Antibody Fv variants against a Mycoplasmatota sigma factor-like helix-turn-helix DNA-binding protein

An isoleucine on a helix of the target, a sigma factor-like helix-turn-helix DNA-binding protein from Mycoplasmatota, lay where loops from both antibody chains met. With nearby methionines it formed a hydrophobic patch bordered by acidic side chains.

Target sequence: MEIEKRTRFLELWDKYRHFLTVKQQEIFQMYLIEDMSYGEIGEILNTTRNNAYESVKSSMNKLEEIDKKMKG

Starting Fv: VH: EVQLVQSGAEVKKPGASVKVSCKASGYTSPYALIHWVRQAPGQGLEWIGYIMPAFGITTYARKFQGRVTMTADTSTSTVYMELSSLRSEDTAVYYCARKGEGRGRGFAYWGQGTLVTVSS VL: DVQVTQSPSSLSASVGDRVTITCRSSQSLLDDEGKNRLSWYLHKPGKAPQLLIYEASNLKSGVPDRFSGSGSGTDFTLTISSLQPEDFATYYCQQLVNLRGTFGQGTKVEIK

The two are predicted to dock like this:
Amino acid sequence: MEIEKRTRFLELWDKYRHFLTVKQQEIFQMYLIEDMSYGEIGEILNTTRNNAYESVKSSMNKLEEIDKKMKG
Amino acid sequence: EVQLVQSGAEVKKPGASVKVSCKASGYTSPYALIHWVRQAPGQGLEWIGYIMPAFGITTYARKFQGRVTMTADTSTSTVYMELSSLRSEDTAVYYCARKGEGRGRGFAYWGQGTLVTVSS
Amino acid sequence: DVQVTQSPSSLSASVGDRVTITCRSSQSLLDDEGKNRLSWYLHKPGKAPQLLIYEASNLKSGVPDRFSGSGSGTDFTLTISSLQPEDFATYYCQQLVNLRGTFGQGTKVEIK
């Protein structure tokens, strides 16, 4: 992940992570904070790489959506 | 400057259990994996398993499955590795280790090692 | 399970010699980003292992540039271009293509 994009999502995470489900928070923490690959996350959680990818993508979209609503 | 500090040396009899602690300081994260690795005299490095402290998620090498238990106390940034039904072959230096910052990094941070001696 | 095997098990060399150690994996160590998840360590008695190289060829900060790594997929090499007295140690490769971080059996480098 690019440094600017990571910095942005760290800010959104700090503000809005409580709007994510517990499972979304777990996966996003592993991806964003611990810098784990989707394959590594899948290994830890006994799930697929694609499930980890989809969860991260969904969480990013949710955080951006919430930020737009809070600024609007 | 992550530091990992382990508990002191232990002497045990066969059949007993040992519990080694590893306390992290500096930049610490309960989501970072803590791995355990040992080296018996005259042998190579042997990976035992890991724990993610935040959720207590563990994975153990097949050789140790059923004999090893890893736990964490996130309030003190400490993890524990307990090995049961000890045998003389378990005599080794036990290390905790953590991956370095950034993608693809190896184990950049190691504890000082804990000698566990199993003798009759 | 991913197995990694080192060669040779031991070697003797003189100060100034070029030393080459190989590591062979039972399966590809390329991850989903095309990076080779292979690390090299130096280990001396009484000390913790020291990371030398990560991602097959990236030198860890503070490690002398006489150490280098190469290879891809299943075959990897650690090279010491000019052996120094402090390089007497046992060297290990480790796969990290998954989190089970298995090590090679080690290569003991002895100075003649």
């Amino acid at each position: 992940m690019e440094i600017e994009k990571r910095t942005r999502f760290l800010e959104l995470w700090d503000k809005y992570r409580h709007f994510l489900t517990v499972k979304q928070q777990e996966i996003f923490q592993m991806y964003l904070i611990e810098d784990m690959s989707y394959g590594e996350i899948g290994e830890i959680l006994n799930t697929t790489r694609n499930n980890a990818y989809e969860s991260v993508k969904s969480s990013m979209n949710k955080l951006e959506e919430i930020d737009k609503k809070m600024k609007g | 400057e992550v530091q990992l500090v382990q508990s002191g040396a232990e002497v045990k009899k066969p059949g007993a259990s040992v519990k080694v602690s590893c306390k992290a300081s500096g930049y610490t994260s309960p989501y970072a994996l803590i791995h355990w690795v040992r080296q018996a005299p005259g042998q190579g490095l042997e990976w035992i398993g890991y724990i993610m402290p935040a959720f207590g998620i563990t994975t153990y090498a097949r050789k140790f499955q059923g004999r090893v238990t890893m736990t964490a106390d996130t309030s003190t940034s400490t993890v524990y590795m307990e090995l049961s039904s000890l045998r003389s072959e378990d005599t080794a230096v036990y290390y905790c280790a953590r991956k370095g910052e950034g993608r693809g990094r190896g184990f950049a941070y190691w504890g000082q090692g804990t000698l566990v001696t199993v003798s009759s | 399970d991913v197995q990694v095997t080192q060669s040779p098990s031991s070697l003797s060399a003189s100060v100034g010699d070029r030393v080459t150690i190989t590591c062979r994996s039972s399966q590809s160590l390329l991850d989903d980003e095309g990076k080779n998840r292979l690390s090299w360590y130096l280990h001396k008695p009484g000390k913790a292992p020291q990371l030398l190289i990560y991602e097959a060829s990236n030198l860890k900060s503070g490690v002398p540039d006489r150490f280098s790594g190469s290879g891809s997929g299943t075959d990897f090499t650690l090279t010491i271009s000019s052996l120094q007295p402090e390089d007497f140690a046992t060297y290990y490769c480790q796969q990290l293509v998954n989190l089970r971080g298995t090590f090679g059996q080690g290569t003991k480098v002895e100075i003649k």

All structures and changes in binding described here came from computation, not experiment. Numbering is sequential along each chain; antibody residues are marked VH or VL, and unmarked residues are the target's. Each candidate was compared with its parent, the best design up to that point.

VL N98T, in CDR-L3, was predicted to strengthen binding and became the parent. Asparagine and threonine both only grazed Glu43, so the contacts did not explain the gain.

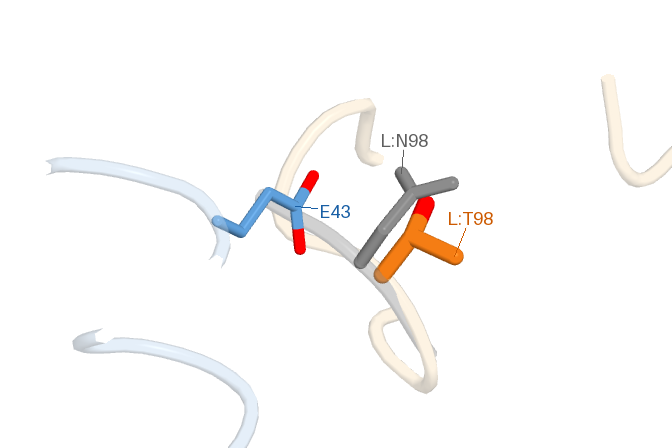
VL N98T beside Glu43, with the old side chain in gray, the new one in orange and the target in blue. These views use one predicted model apiece and draw its polar contacts as dashes; the discussion ignores those that don't recur across predictions.

VH L33Y + VH R103G + VL L99I was predicted to weaken binding greatly. In the parent, VH Leu33 rested on Ile44, VH Arg103 hydrogen-bonded to the backbone of Asp35 and Met36, and VL Leu99 lay against Glu40, Glu43 and Ile44. The candidate could not be placed reliably on the target. Disturbed packing around Ile44 was one possible cause, but no single mutation could be blamed.

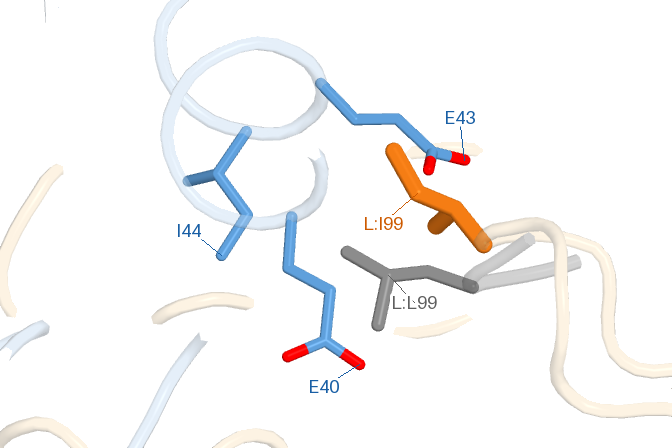
VL L99I laid onto the parent's pose, with Glu40, Glu43 and Ile44.

VL T98R weakened predicted binding. The arginine formed a salt bridge with Glu43, which threonine had hardly reached, but the pose shifted. VH Leu33 left Ile44 for Glu34, VH Ser29 lost its hydrogen bond to Glu34, and VH Tyr31 traded packing on Glu34 for a backbone hydrogen bond to Gln29. The new contacts apparently did not repay those lost.

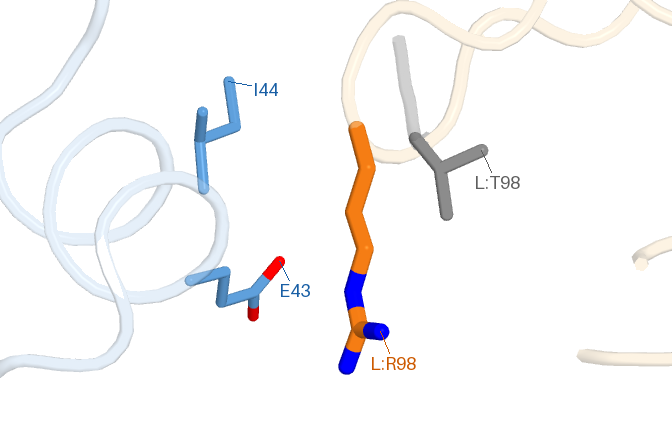
VL T98R near Glu43 and Ile44, with the parent laid onto the new pose.

VH S29D, in CDR-H1, was predicted to weaken binding. Serine had hydrogen-bonded to Glu34, whereas aspartate put a negative charge beside that carboxylate, probably turning attraction into repulsion.

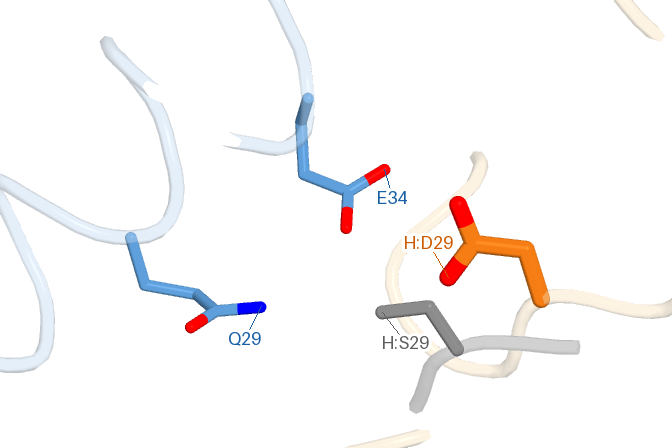
VH S29D with Gln29 and Glu34.

VH F55Y + VH K99R + VL R37Q was predicted to strengthen binding, and all three mutations were carried forward. In CDR-H2, VH Tyr55 kept the contact with Glu26 and also reached Met30. In CDR-H3, VH Arg99 hydrogen-bonded to the backbone of Glu34 and Asp35, where lysine had only brushed Glu34; a guanidinium group is well suited to spanning neighboring carbonyls. VL Gln37 gave up a salt bridge with Glu40, and VH Arg103 stopped packing against Met36. The share of each mutation could not be separated.

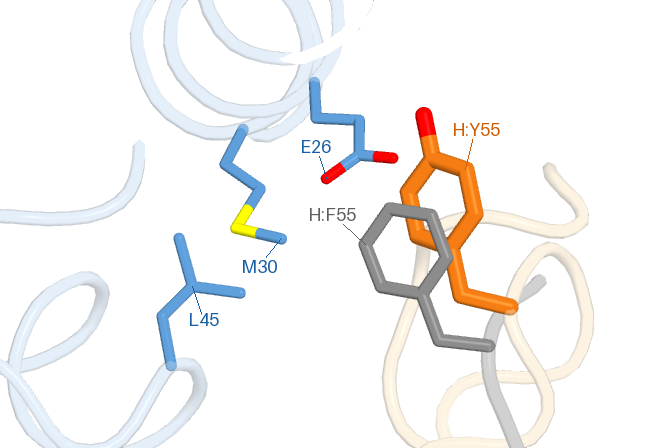
VH F55Y with Glu26, Met30 and Leu45.

VH R103K, in CDR-H3, left predicted binding about the same and was not kept. Lysine still lay against Asp35 but lacked arginine's salt bridge to it and the hydrogen bond to the Met36 backbone, suggesting that those bonds added little.

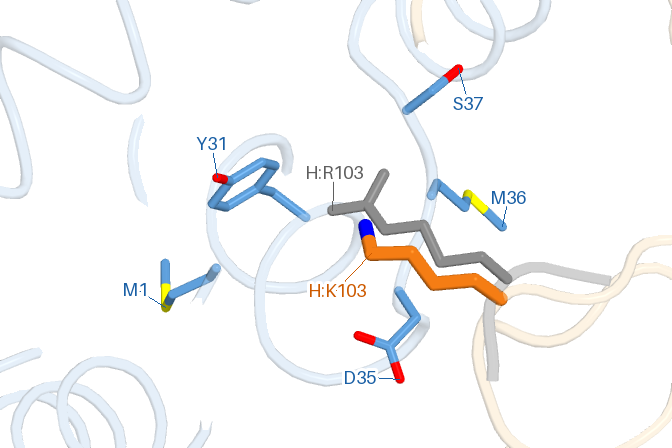
VH R103K with the target's Met1, Tyr31, Asp35, Met36 and Ser37.

VH A32Y + VH R103L + VL D32W was predicted to weaken binding sharply. VH Tyr32 only skimmed Glu34, as alanine had, and VH Leu103 lost hold of Asp35 and Met36. In CDR-L1, VL Trp32 still touched Arg49 but lacked aspartate's hydrogen bonds to Ser37 and the Gly39 backbone. Added bulk and lost polar contacts may have combined to cause the drop.

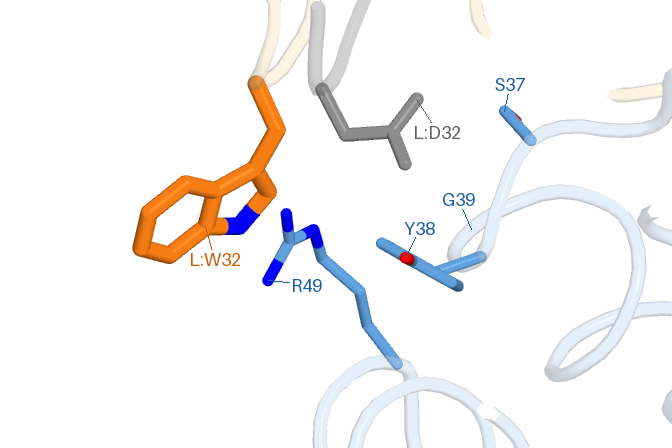
VL D32W with Ser37, Tyr38, Gly39 and Arg49.

VH Y55L strengthened predicted binding and became the parent. Leucine stayed against Glu26 but did not reach Met30, and VH Met52 came away from Met36. These losses did not explain the gain, although a smaller, nonaromatic side chain may have fitted more easily against the helix.

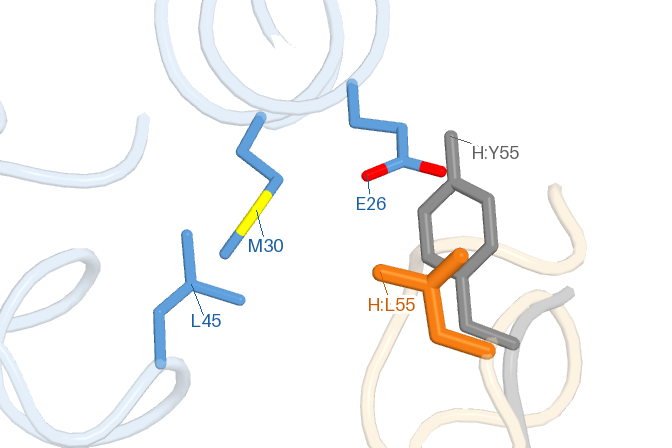
VH Y55L with Glu26, Met30 and Leu45.

VH A32S, in CDR-H1, was predicted to leave binding essentially unchanged, so alanine stayed. Serine turned a glancing contact with Glu34 into a hydrogen bond, which perhaps only replaced bonds to water.

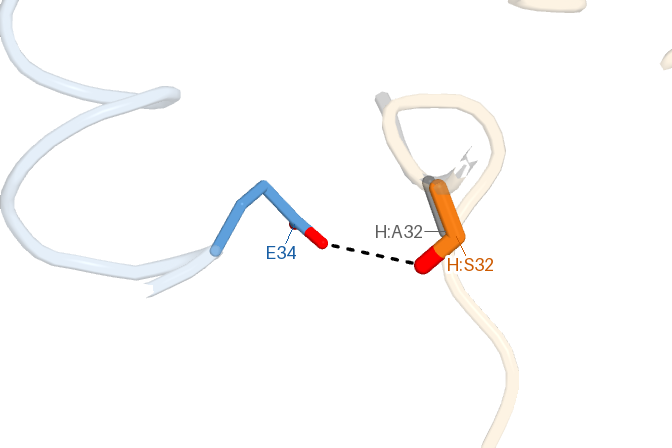
VH A32S beside Glu34.

VH G102V, in CDR-H3, made no clear difference to predicted binding and was set aside. Glycine had lightly touched Glu34 and Asp35, while valine made no lasting contact. VH Arg99 lost the salt bridge it had with Glu40 in the parent, and VH Arg103 its packing on Asp35, at no evident cost.

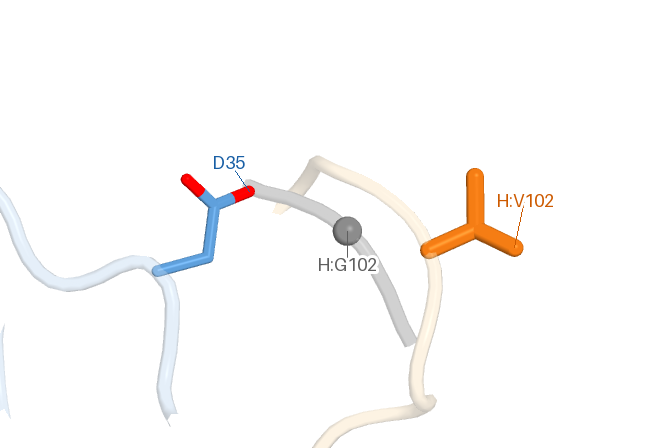
VH G102V beside Asp35.

VL L99F, in CDR-L3, was predicted to weaken binding. Like leucine, phenylalanine sat against Glu40, Glu43 and Ile44 and made a backbone hydrogen bond to Glu43. Elsewhere, VH Tyr31 reached Met30 and VH Arg103 replaced VH Arg99 on the Asp35 backbone, but VH Arg105 and VL Asp32 lost their hydrogen bonds to Ser37. The larger ring seemed to unsettle the neighboring polar contacts.

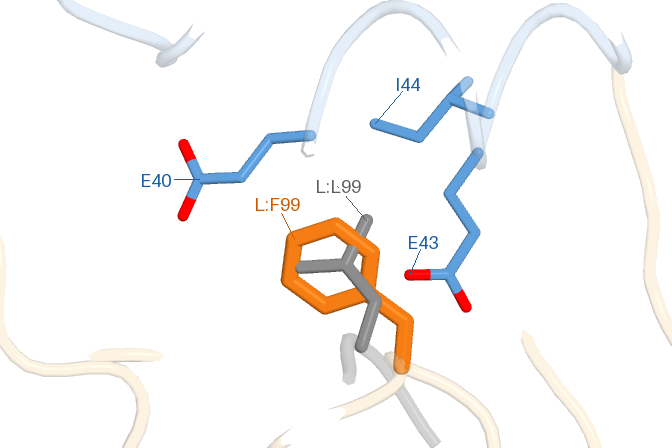
VL L99F with Glu40, Glu43 and Ile44.

With VH G102H, predicted binding stayed level, and the parent was retained. Histidine lost glycine's faint contact with Glu34 and Asp35, and VH Arg99 let go of the Asp35 backbone. As with valine, a side chain here appeared to find no partner.

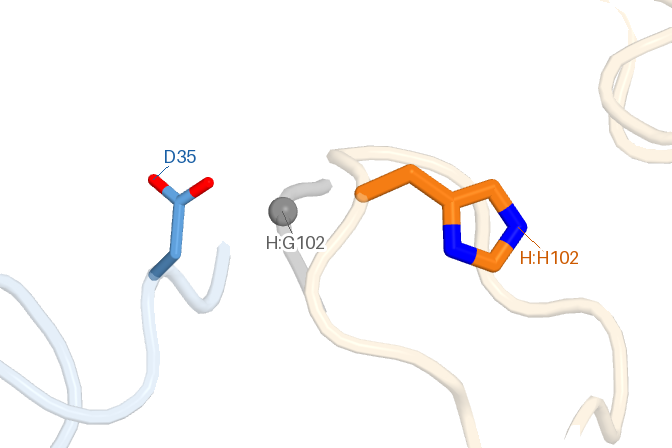
VH G102H beside Asp35.

VL D32Y was predicted to have little effect on binding and was not adopted. Aspartate had formed a salt bridge with Arg49 and hydrogen bonds to Ser37 and the Gly39 backbone. Tyrosine simply leaned on Arg49, and VL Glu33 came off Ser37. Contact between the ring and the arginine may have offset the lost bonds.

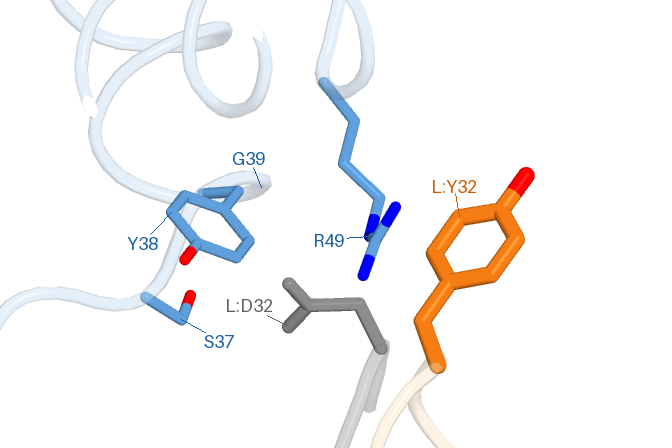
VL D32Y with Ser37, Tyr38, Gly39 and Arg49.

VH Y31F, in CDR-H1, left predicted binding much as it was, and tyrosine remained. Both rings lay against Glu26, Gln29 and Glu34, so the hydroxyl seemed dispensable.

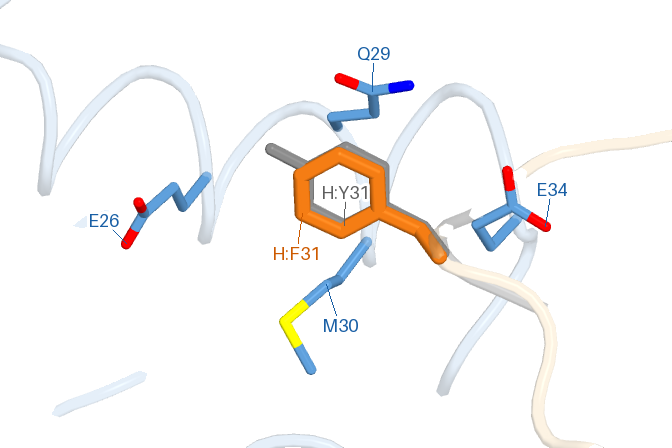
VH Y31F with Glu26, Gln29, Met30 and Glu34.

VH R103E was predicted neither to strengthen nor to weaken binding appreciably, and was not kept. Glutamate made none of arginine's contacts with Asp35 and Met36, and VH Arg99 lost its bond to the Asp35 backbone. The reversed charge was probably tolerated because it could stay clear of the target.

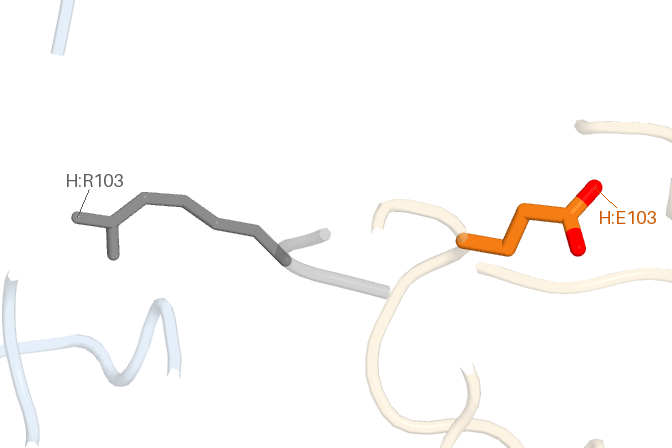
VH R103E with the parent laid onto the new pose and no target residue near enough to draw.

VL L99Y was predicted to weaken binding severely. Tyrosine added a hydrogen bond to Glu40 and kept the backbone bond to Glu43, but packed only against Glu40 and Ile44, where leucine had also covered Glu43. VH Arg103 stopped packing on Asp35, and VH Arg105 again lost its bond to Ser37. Together with the phenylalanine result, this suggested that the site had little room for a ring.

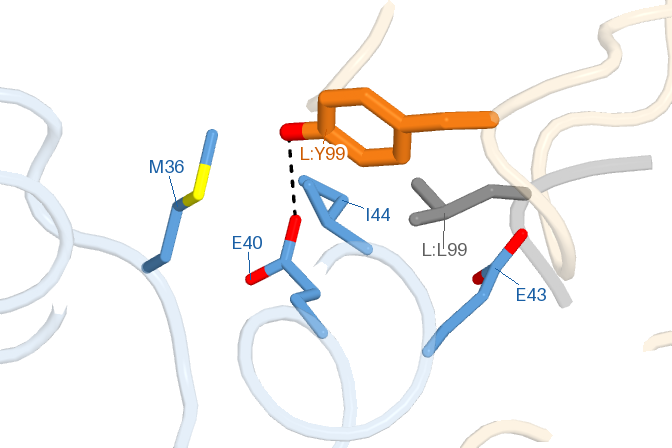
VL L99Y with Met36, Glu40, Glu43 and Ile44.

The best design overall was the candidate that introduced VH Y55L. It differed from the start by VH F55L + VH K99R + VL R37Q + VL N98T and was predicted to bind far more strongly, with a confidently modelled interface.

Final Fv: VH: EVQLVQSGAEVKKPGASVKVSCKASGYTSPYALIHWVRQAPGQGLEWIGYIMPALGITTYARKFQGRVTMTADTSTSTVYMELSSLRSEDTAVYYCARRGEGRGRGFAYWGQGTLVTVSS VL: DVQVTQSPSSLSASVGDRVTITCRSSQSLLDDEGKNQLSWYLHKPGKAPQLLIYEASNLKSGVPDRFSGSGSGTDFTLTISSLQPEDFATYYCQQLVTLRGTFGQGTKVEIK

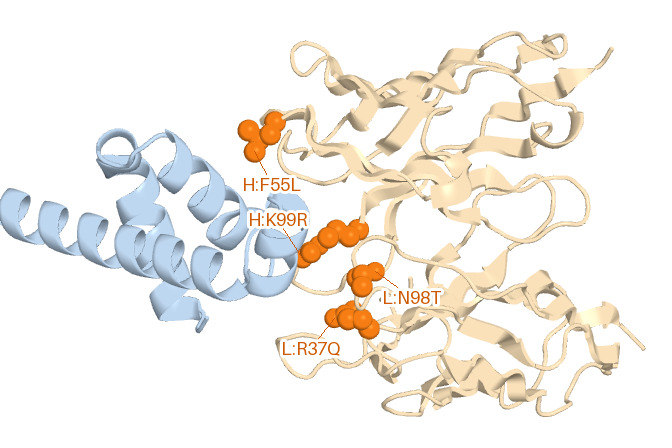
The final complex, with the target in pale blue, the Fv in pale orange and side chains that differ from the start as orange spheres.

Overall, the predictions favored medium-sized nonpolar side chains around Ile44, supplied by VH Leu33, VH Met52, VH Ile57 and VL Leu99. Along the helix bearing Glu26, they preferred leucine to tyrosine at VH 55, accepted either tyrosine or phenylalanine at VH 31, and favored a small hydrogen-bond donor at VH 29, facing Glu34. Threonine did best of the residues tried at VL 98.

In the favored design, VH Arg99, VH Arg103 and VH Arg105 met the acidic stretch from Asp35 to Glu40, while VL Asp32 paired with Arg49. Support for these choices was uneven: VH Arg99 arrived with other mutations, VH Arg105 was never varied, and single substitutions at VH 103 and VL 32 changed little, as did those at VH 32 and VH 102. The predictions argued against an aromatic ring at VL 99, an acid at VH 29, an arginine at VL 98, and the combinations that added aromatic bulk to CDR-H1 while altering contacts in other loops.